Design review of a nanobody against a cyanobacterial PIN domain protein

The starting design was a 113-residue nanobody modelled with all three CDR loops against a PIN domain-containing protein from Cyanophyceae. Structures and outcomes alike were computed rather than measured, with a model's interface score standing in for binding.

Target sequence: MSAIVFDSSVVIAILKQERGFESAESSLSDALISTVNLSEVSTYLARNSVPSDTIQEVLANFPIQVVPFDESLAIQAGCLYSSCKHLGLSLGDRACLALAMSRKRTVLTADKVWSKLDLGITIQVLR

Starting nanobody sequence: QVQLQESGGGLVQPGGSLRLSCAASGTKIGLKGMGWYRQAPGKERELVASISLLGDTKYAESVEGRFTISRDNVKNTLYLQMNSLKPEDTAMYYCRDSLTQSWGQGTQVTVSS

Backbone model:
């Protein structure tokens, strides 16, 4: 049981080959990502002028397990608002956290601010 | 399945140049990050140069200014231009597809007088 939930920032770090991406890359085949965070990754590529067909091909070949953001997870993400408000976390951030809490899994993020959260799950920051 | 084939290594004198090639099949090198690594005897593989999906390049400090990574997406080939070679550049050089964690078999570069 080594699956880790990835924040979109981690996937983007892998795509950019940012410092520290190698450790996230080694966990990639066992990692989970919410469809909300997948949409954020797609947005990043689109903002960098990557054509739609290429975005689809890149993501189809990315060896990460995609988890649908269903009604239950959507409500859980909403319920996290008060716990996350003081840190400015977005809906996408809360979708990631909701998935991790639902599956009782560790979250990996590139954003140090998440280390200030106290949600009863392990949060690792990509360095 | 992904196949990576390095070529272009050899014996060269200090100060010389070599151009390494990595021909890829079963993957599109333009859709992901790619890198060159090297391994000297008794040492771990180390990153030499990488190129991201968007074309951003990074280099190990020891080779910056001397080595240039590039790619030809039409030929599906990754390159490493190595100039001003030094004896400490002697190693087996490997190309790597970061997403599939695939490696080539390597090409030996030997820099000696």

Numbering runs sequentially along each chain and follows no antibody scheme. In CDR1, Lys28 formed a salt bridge with target Glu57, and Leu31 lay against target Glu57 and Val58. In CDR2, Ser52 rested on the target's Lys16, Leu53 on its Val58, and Leu54 on its Tyr44 and Asn48, while Lys58 hydrogen-bonded to the backbone of its Gln17. CDR3 gathered around target Glu25, with a salt bridge from Arg96 and hydrogen bonds from Ser98 and Gln101, and placed Leu99 on target Phe62. Each variant was made from, and compared with, the best design so far, called the reference. Mutations always refer to the nanobody.

The p.Leu53Arg variant ranked worse than the starting design. Leu53 had covered Val58 on a target helix, and with arginine the complex could not be placed confidently. A charged group was probably a poor match for this nonpolar patch.

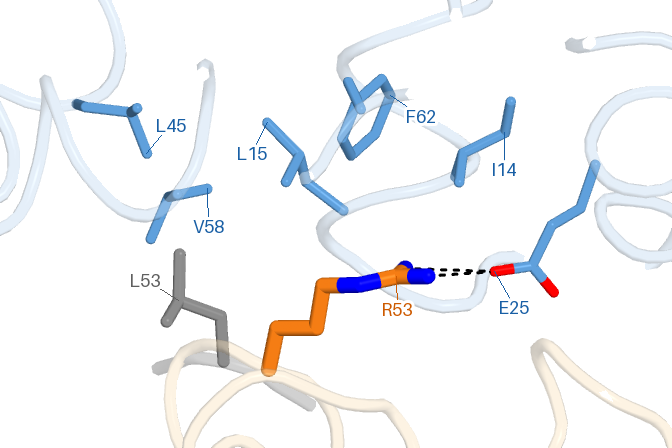
The p.Leu53Arg site near target Leu15, Leu45 and Val58, with the old side chain gray, the new one orange and target residues blue. Throughout, dashed lines are the polar contacts of just the one model drawn; the discussion ignores those that don't recur across predictions.

With p.Leu99Pro, the nanobody was a far better predicted binder and became the reference. Leucine at this CDR3 position had touched target Phe62; proline kept that contact and added the adjacent Pro63, while nanobody Ser50 settled against target Gln17. Proline offers a compact nonpolar ring and restricts the backbone, so it may have both fitted this target loop and steadied CDR3.

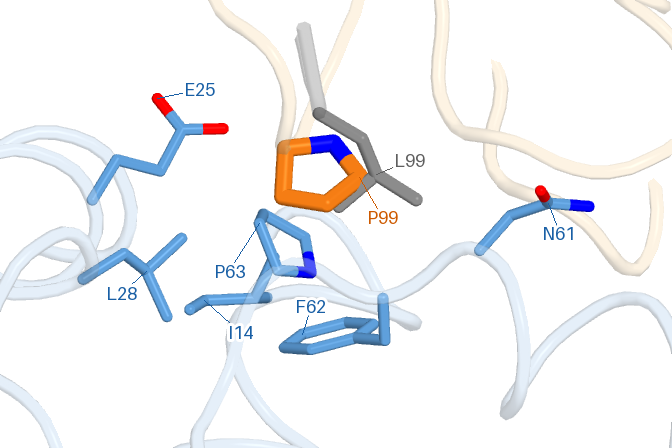
The p.Leu99Pro site with target Ile14, Leu28, Phe62 and Pro63.

The combination p.Leu54Ile + p.Arg96Leu was far inferior by the score. It altered the CDR2 contact with target Tyr44 and Asn48 and removed the CDR3 charge that paired with target Glu25. No reliable binding pose emerged, and the two effects could not be separated.

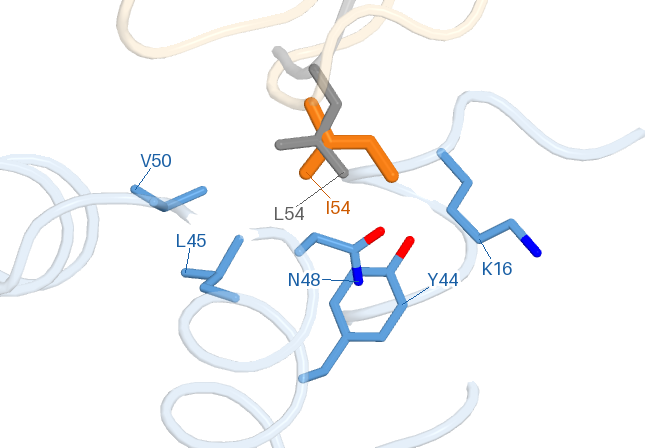
The p.Leu54Ile site with target Tyr44, Leu45 and Asn48.

A single mutation, p.Leu54Val, ranked worse. Valine still met target Asn48 but no longer reached Tyr44 on the same helix. Being shorter and branched closer to the backbone, it apparently could not span both as leucine had.

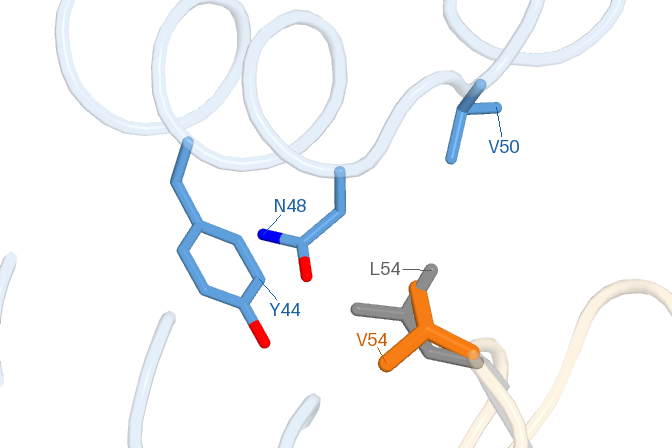
The p.Leu54Val site with target Tyr44, Asn48 and Val50.

Next, p.Ser52Gly + p.Thr100Trp ranked better and was adopted as the reference. In CDR2, Ser52 had leaned on target Lys16 and Gln17, whereas glycine only grazed this stretch. Its neighbour Leu53 gained both packing and a main-chain hydrogen bond with target Leu15, suggesting that losing the side chain let the backbones approach. In CDR3, Thr100 had lacked a stable partner, and tryptophan set its broad ring against target Pro63. Nanobody Lys28 also added packing on target Glu57, while Gln101 lost its bond to the target Glu25 backbone. Neither mutation was tested alone.

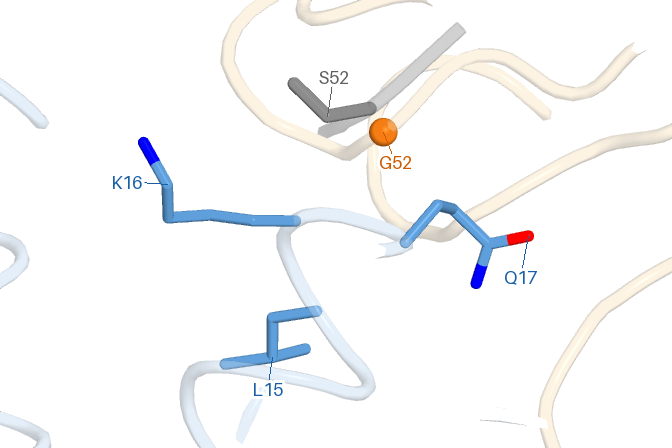
The p.Ser52Gly site with target Leu15, Lys16 and Gln17.

The variant carrying p.Leu53Met + p.Pro99Gly was a far poorer predicted binder. Methionine preserved leucine's contacts with target Leu15, Leu45 and Val58 and extended to Val50. In the reference, Pro99 by now nestled among target Ile14, Glu25, Leu28, Phe62 and Pro63; glycine exchanged all that packing for a backbone hydrogen bond to Glu25. Target Glu22 also lost a hydrogen bond from framework Tyr37 and paired with nanobody Lys58. Losing the proline ring seemed the likelier cause, although the pairing left that unproven.

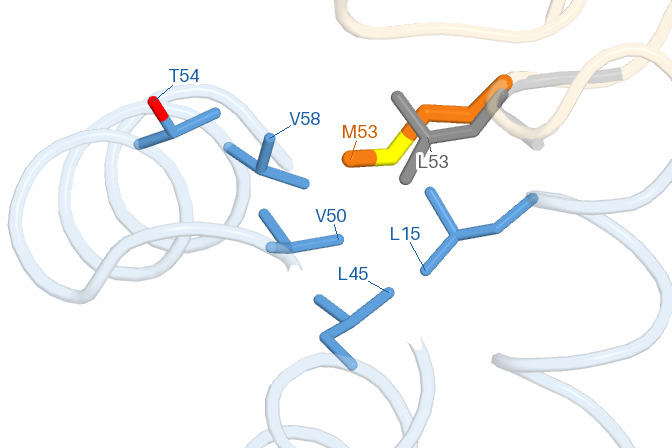
The p.Leu53Met site with target Leu15, Leu45, Val50 and Val58.

Introducing p.Gly33Leu + p.Ser50His gave a variant that ranked far worse. Gly33 in CDR1 had skimmed target Gln17, and Ser50 in CDR2 had rested against it. With both enlarged, the model found no convincing arrangement, possibly because there was too little room around this target loop.

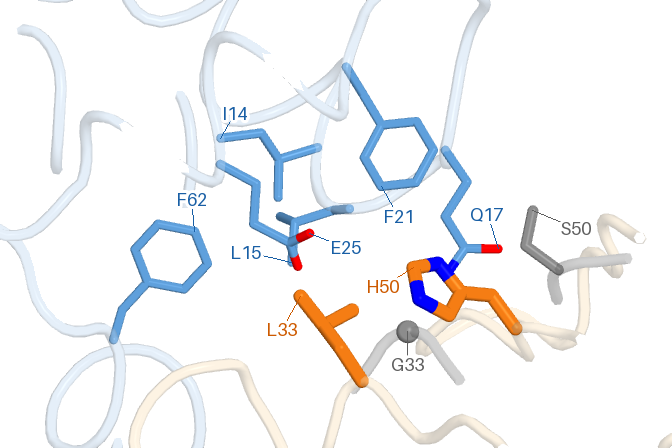
The p.Gly33Leu and p.Ser50His sites with target Ile14, Leu15, Gln17 and Phe21.

By the score, p.Leu31Val + p.Ser98Gly was far inferior. Valine retained the CDR1 contacts with target Glu57 and Val58 and added Asn61. Glycine, lacking a hydroxyl, gave up the hydrogen bonds from Ser98 to target Gln17 and Glu25, and the adjacent Pro99 came away from target Ile14, Leu28 and Phe62. Nanobody Gln101 found the backbone of target Ser26. The pattern suggested that Ser98 helped seat the proline, though its role was not isolated.

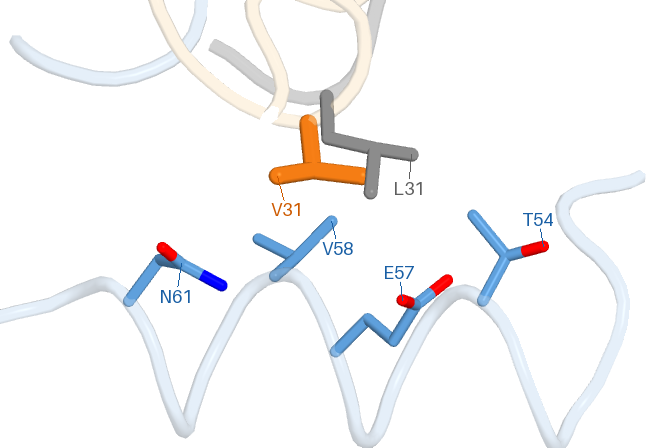
The p.Leu31Val site with target Glu57, Val58 and Asn61.

The CDR2 mutation p.Ile51Arg made a poorer predicted binder. Both side chains had only marginal contact with target Gln17, so the interface offered no explanation. This position usually faces a nanobody's core, where a charge could be disruptive.

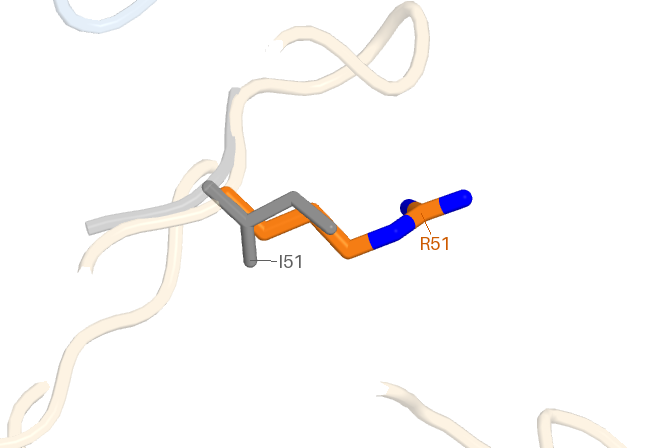
The p.Ile51Arg site, with no target residue near enough to be drawn.

The p.Gly52Glu variant ranked far worse. Glutamate lay against target Lys16 without forming a salt bridge. Nanobody Lys58 and Gln101 gained bonds to the target backbone, but Lys28 lost its packing on target Glu57, Tyr37 its bond to target Glu22, and Ser50 its contact with target Gln17. Such scattered changes suggested that the added bulk had shifted the whole nanobody.

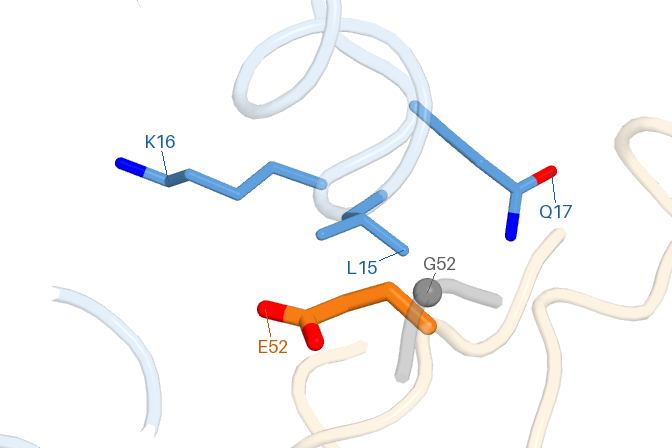
The p.Gly52Glu site with target Leu15, Lys16 and Gln17.

With p.Asp56Glu, the ranking was essentially unchanged, and the reference was kept. Asp56 in CDR2 had formed a salt bridge with target Lys16, whereas the longer glutamate simply lay against it. That exact charge pairing seemed dispensable when an acidic residue stayed nearby.

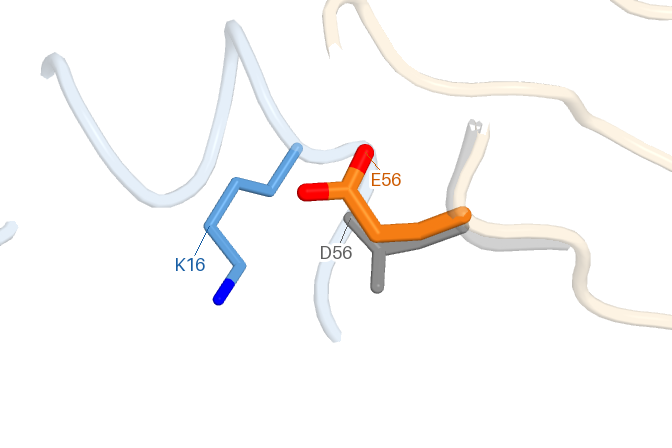
The p.Asp56Glu site with target Lys16.

The mutation p.Ile51Val left the design level with the reference and was not carried forward. Like isoleucine, valine scarcely met target Gln17. Unlike the earlier arginine, it preserved a branched nonpolar side chain, which may be all this position needed.

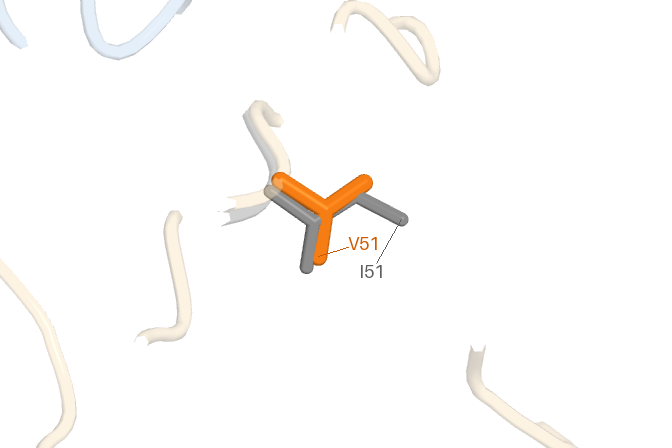
The p.Ile51Val site, with no target residue close enough to appear.

In CDR3, p.Gln101Arg was superior by the score and became the new reference. Glutamine had been making only glancing contact with target Glu25, and arginine lay against it. No new salt bridge appeared, but a longer, positively charged side chain plausibly suited this acidic helix face.

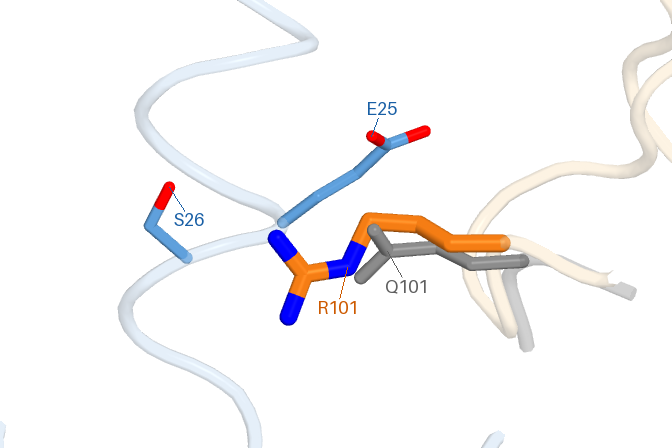
The p.Gln101Arg site with target Glu25 and Ser26.

The p.Gly33Asn variant was a far poorer predicted binder. Asparagine pressed on target Gln17, which glycine had only brushed, and hydrogen-bonded to the target Ile14 backbone. Nanobody Ser50 traded packing on Gln17 for a hydrogen bond, and Trp100 bonded to the target Asn61 backbone, but framework Tyr37 lost its hold on target Glu22. As with the earlier variant containing leucine here, crowding was a plausible cause, and extra hydrogen bonds did not compensate.

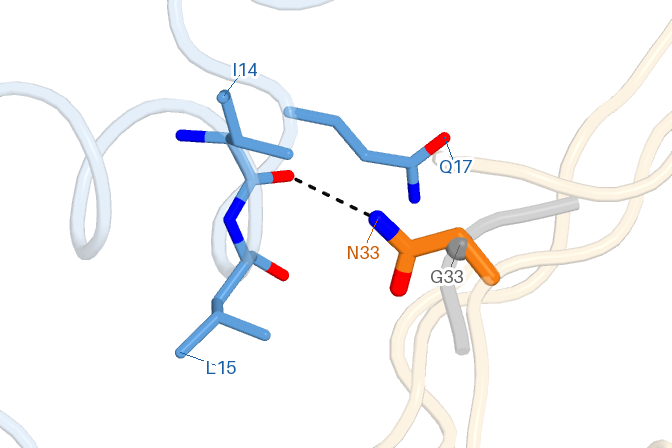
The p.Gly33Asn site with target Ile14, Leu15 and Gln17.

Substituting p.Pro99Met produced a variant that ranked far worse. Methionine reached target Leu28, Phe62 and Pro63 but missed Ile14 and Glu25. The salt bridge from nanobody Arg96 to Glu25 disappeared, as did the contacts between Tyr37 and target Glu22. A flexible nonpolar chain apparently could not reproduce the shape or backbone restraint of proline.

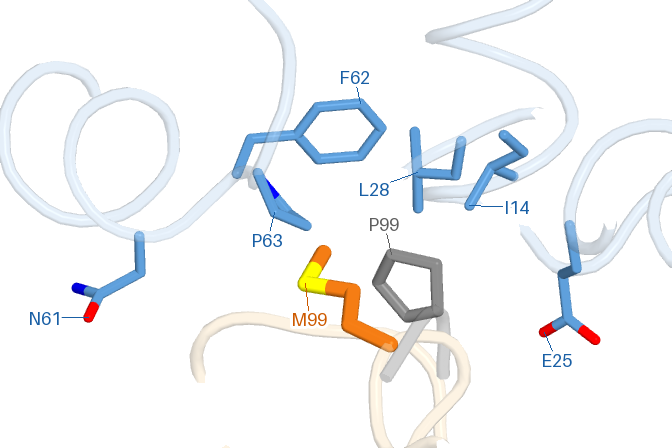
The p.Pro99Met site with target Ile14, Glu25, Leu28, Phe62 and Pro63.

In CDR1, p.Met34Gln was inferior by the score. Neither residue did more than graze target Gln17, yet nanobody Pro99 lost contact with target Ile14. Position 34 normally points into the nanobody's core, so a polar replacement may have disturbed the loops indirectly.

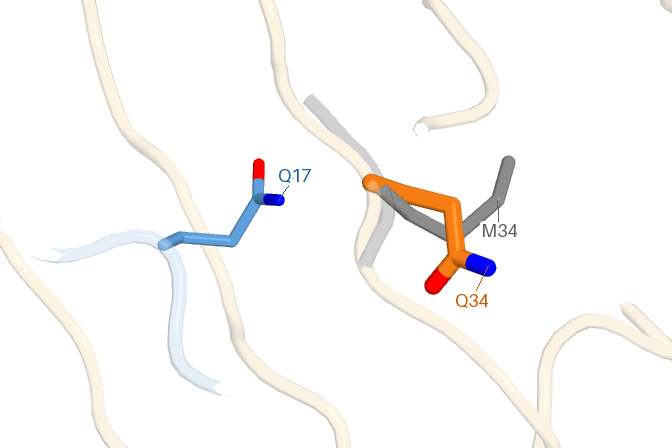
The p.Met34Gln site with target Gln17.

Together, p.Leu31Phe + p.Gly52Leu ranked far worse. Phenylalanine left target Glu57 and Val58 for Thr54, and nanobody Lys28 lost its salt bridge with Glu57. Leucine pressed on target Lys16 and Gln17, where glycine had been barely in contact. Nanobody Ser50, Lys58 and Trp100 gained hydrogen bonds, while Tyr37 parted from target Glu22. Either mutation could have been responsible, though the result echoed that of glutamate at position 52.

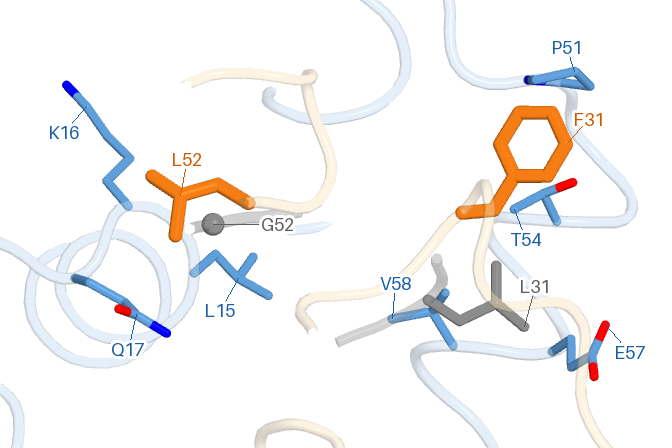
The p.Leu31Phe and p.Gly52Leu sites with target Lys16, Gln17, Thr54, Glu57 and Val58.

The CDR3 pair p.Pro99Asn + p.Arg101Trp yielded a far poorer predicted binder. Asparagine bonded to the target Asn61 backbone and stayed on Phe62 and Pro63, but abandoned Ile14, Glu25 and Leu28. Tryptophan lay on target Ser26 instead of Glu25. Nanobody Tyr37 also left target Glu22, and Leu53 left target Leu45. Both a polar group in a largely nonpolar pocket and the lost positive charge could have contributed.

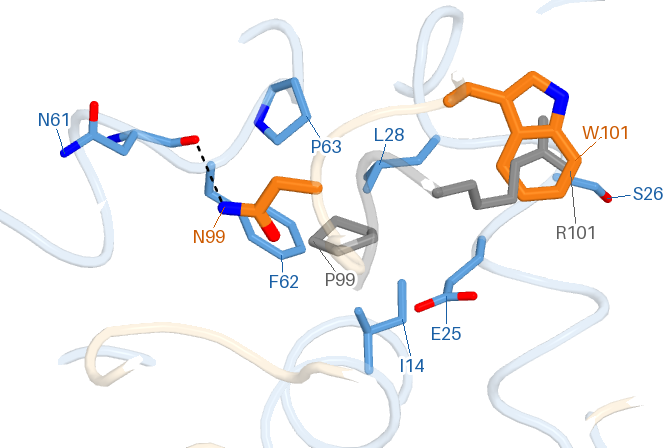
The p.Pro99Asn and p.Arg101Trp sites with target Glu25, Ser26, Asn61, Phe62 and Pro63.

The p.Pro99Ile variant was far inferior by the score. Of proline's partners on the target, isoleucine kept only Phe62 and Pro63. Nanobody Arg101 came off target Glu25, and Tyr37 off target Glu22, which paired with nanobody Lys58 instead. With leucine and methionine also falling short, nonpolar character alone did not appear sufficient here.

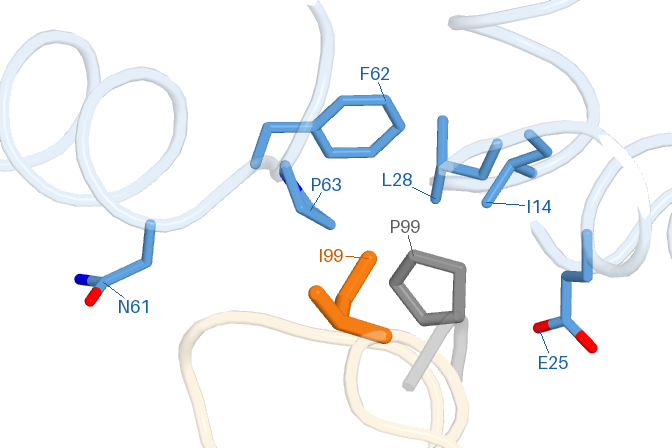
The p.Pro99Ile site with target Ile14, Leu28, Phe62 and Pro63.

The best design overall carried p.Ser52Gly + p.Leu99Pro + p.Thr100Trp + p.Gln101Arg. It ranked far better than the starting design, and its predicted interface was confident.

Final nanobody sequence: QVQLQESGGGLVQPGGSLRLSCAASGTKIGLKGMGWYRQAPGKERELVASIGLLGDTKYAESVEGRFTISRDNVKNTLYLQMNSLKPEDTAMYYCRDSPWRSWGQGTQVTVSS

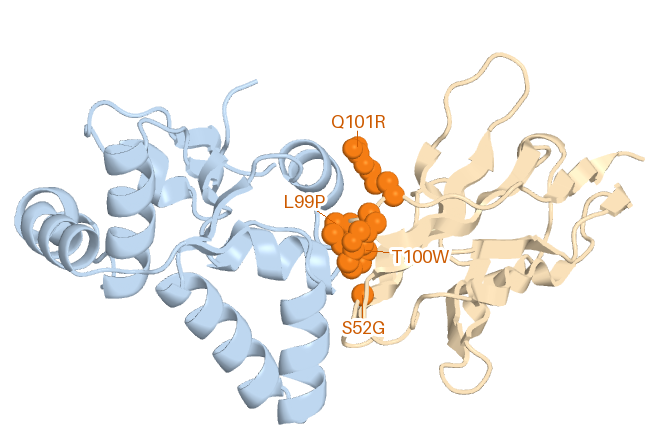
The whole final complex, with the target pale blue, the nanobody pale orange and the side chains that differ from the start as orange spheres.

The predictions favored, most clearly, proline at nanobody position 99, seated among target Ile14, Glu25, Leu28, Phe62 and Pro63. Around it, they favored Arg96, Ser98 and Arg101 facing target Glu25, and Trp100 over target Asn61 and Pro63, although only Arg101 among these was tested alone. Leucines suited the nonpolar helix surfaces: Leu31 on target Val58, Leu53 on target Leu15, Leu45 and Val58, and Leu54 on target Tyr44 and Asn48. Glycines at 33 and 52 appeared to leave room for the target stretch from Leu15 to Gln17.

In the framework, Leu47 covered target Phe21 and Tyr37 held target Glu22, an interaction missing from many poorer variants. Nanobody Lys28 paired with target Glu57, and either acidic residue served at 56 beside target Lys16. The predictions argued against replacing Pro99, enlarging 33 or 52, shortening Leu54, putting a positive charge at 53, or making 34 or 51 polar. New hydrogen bonds did not rescue variants that lost existing packing.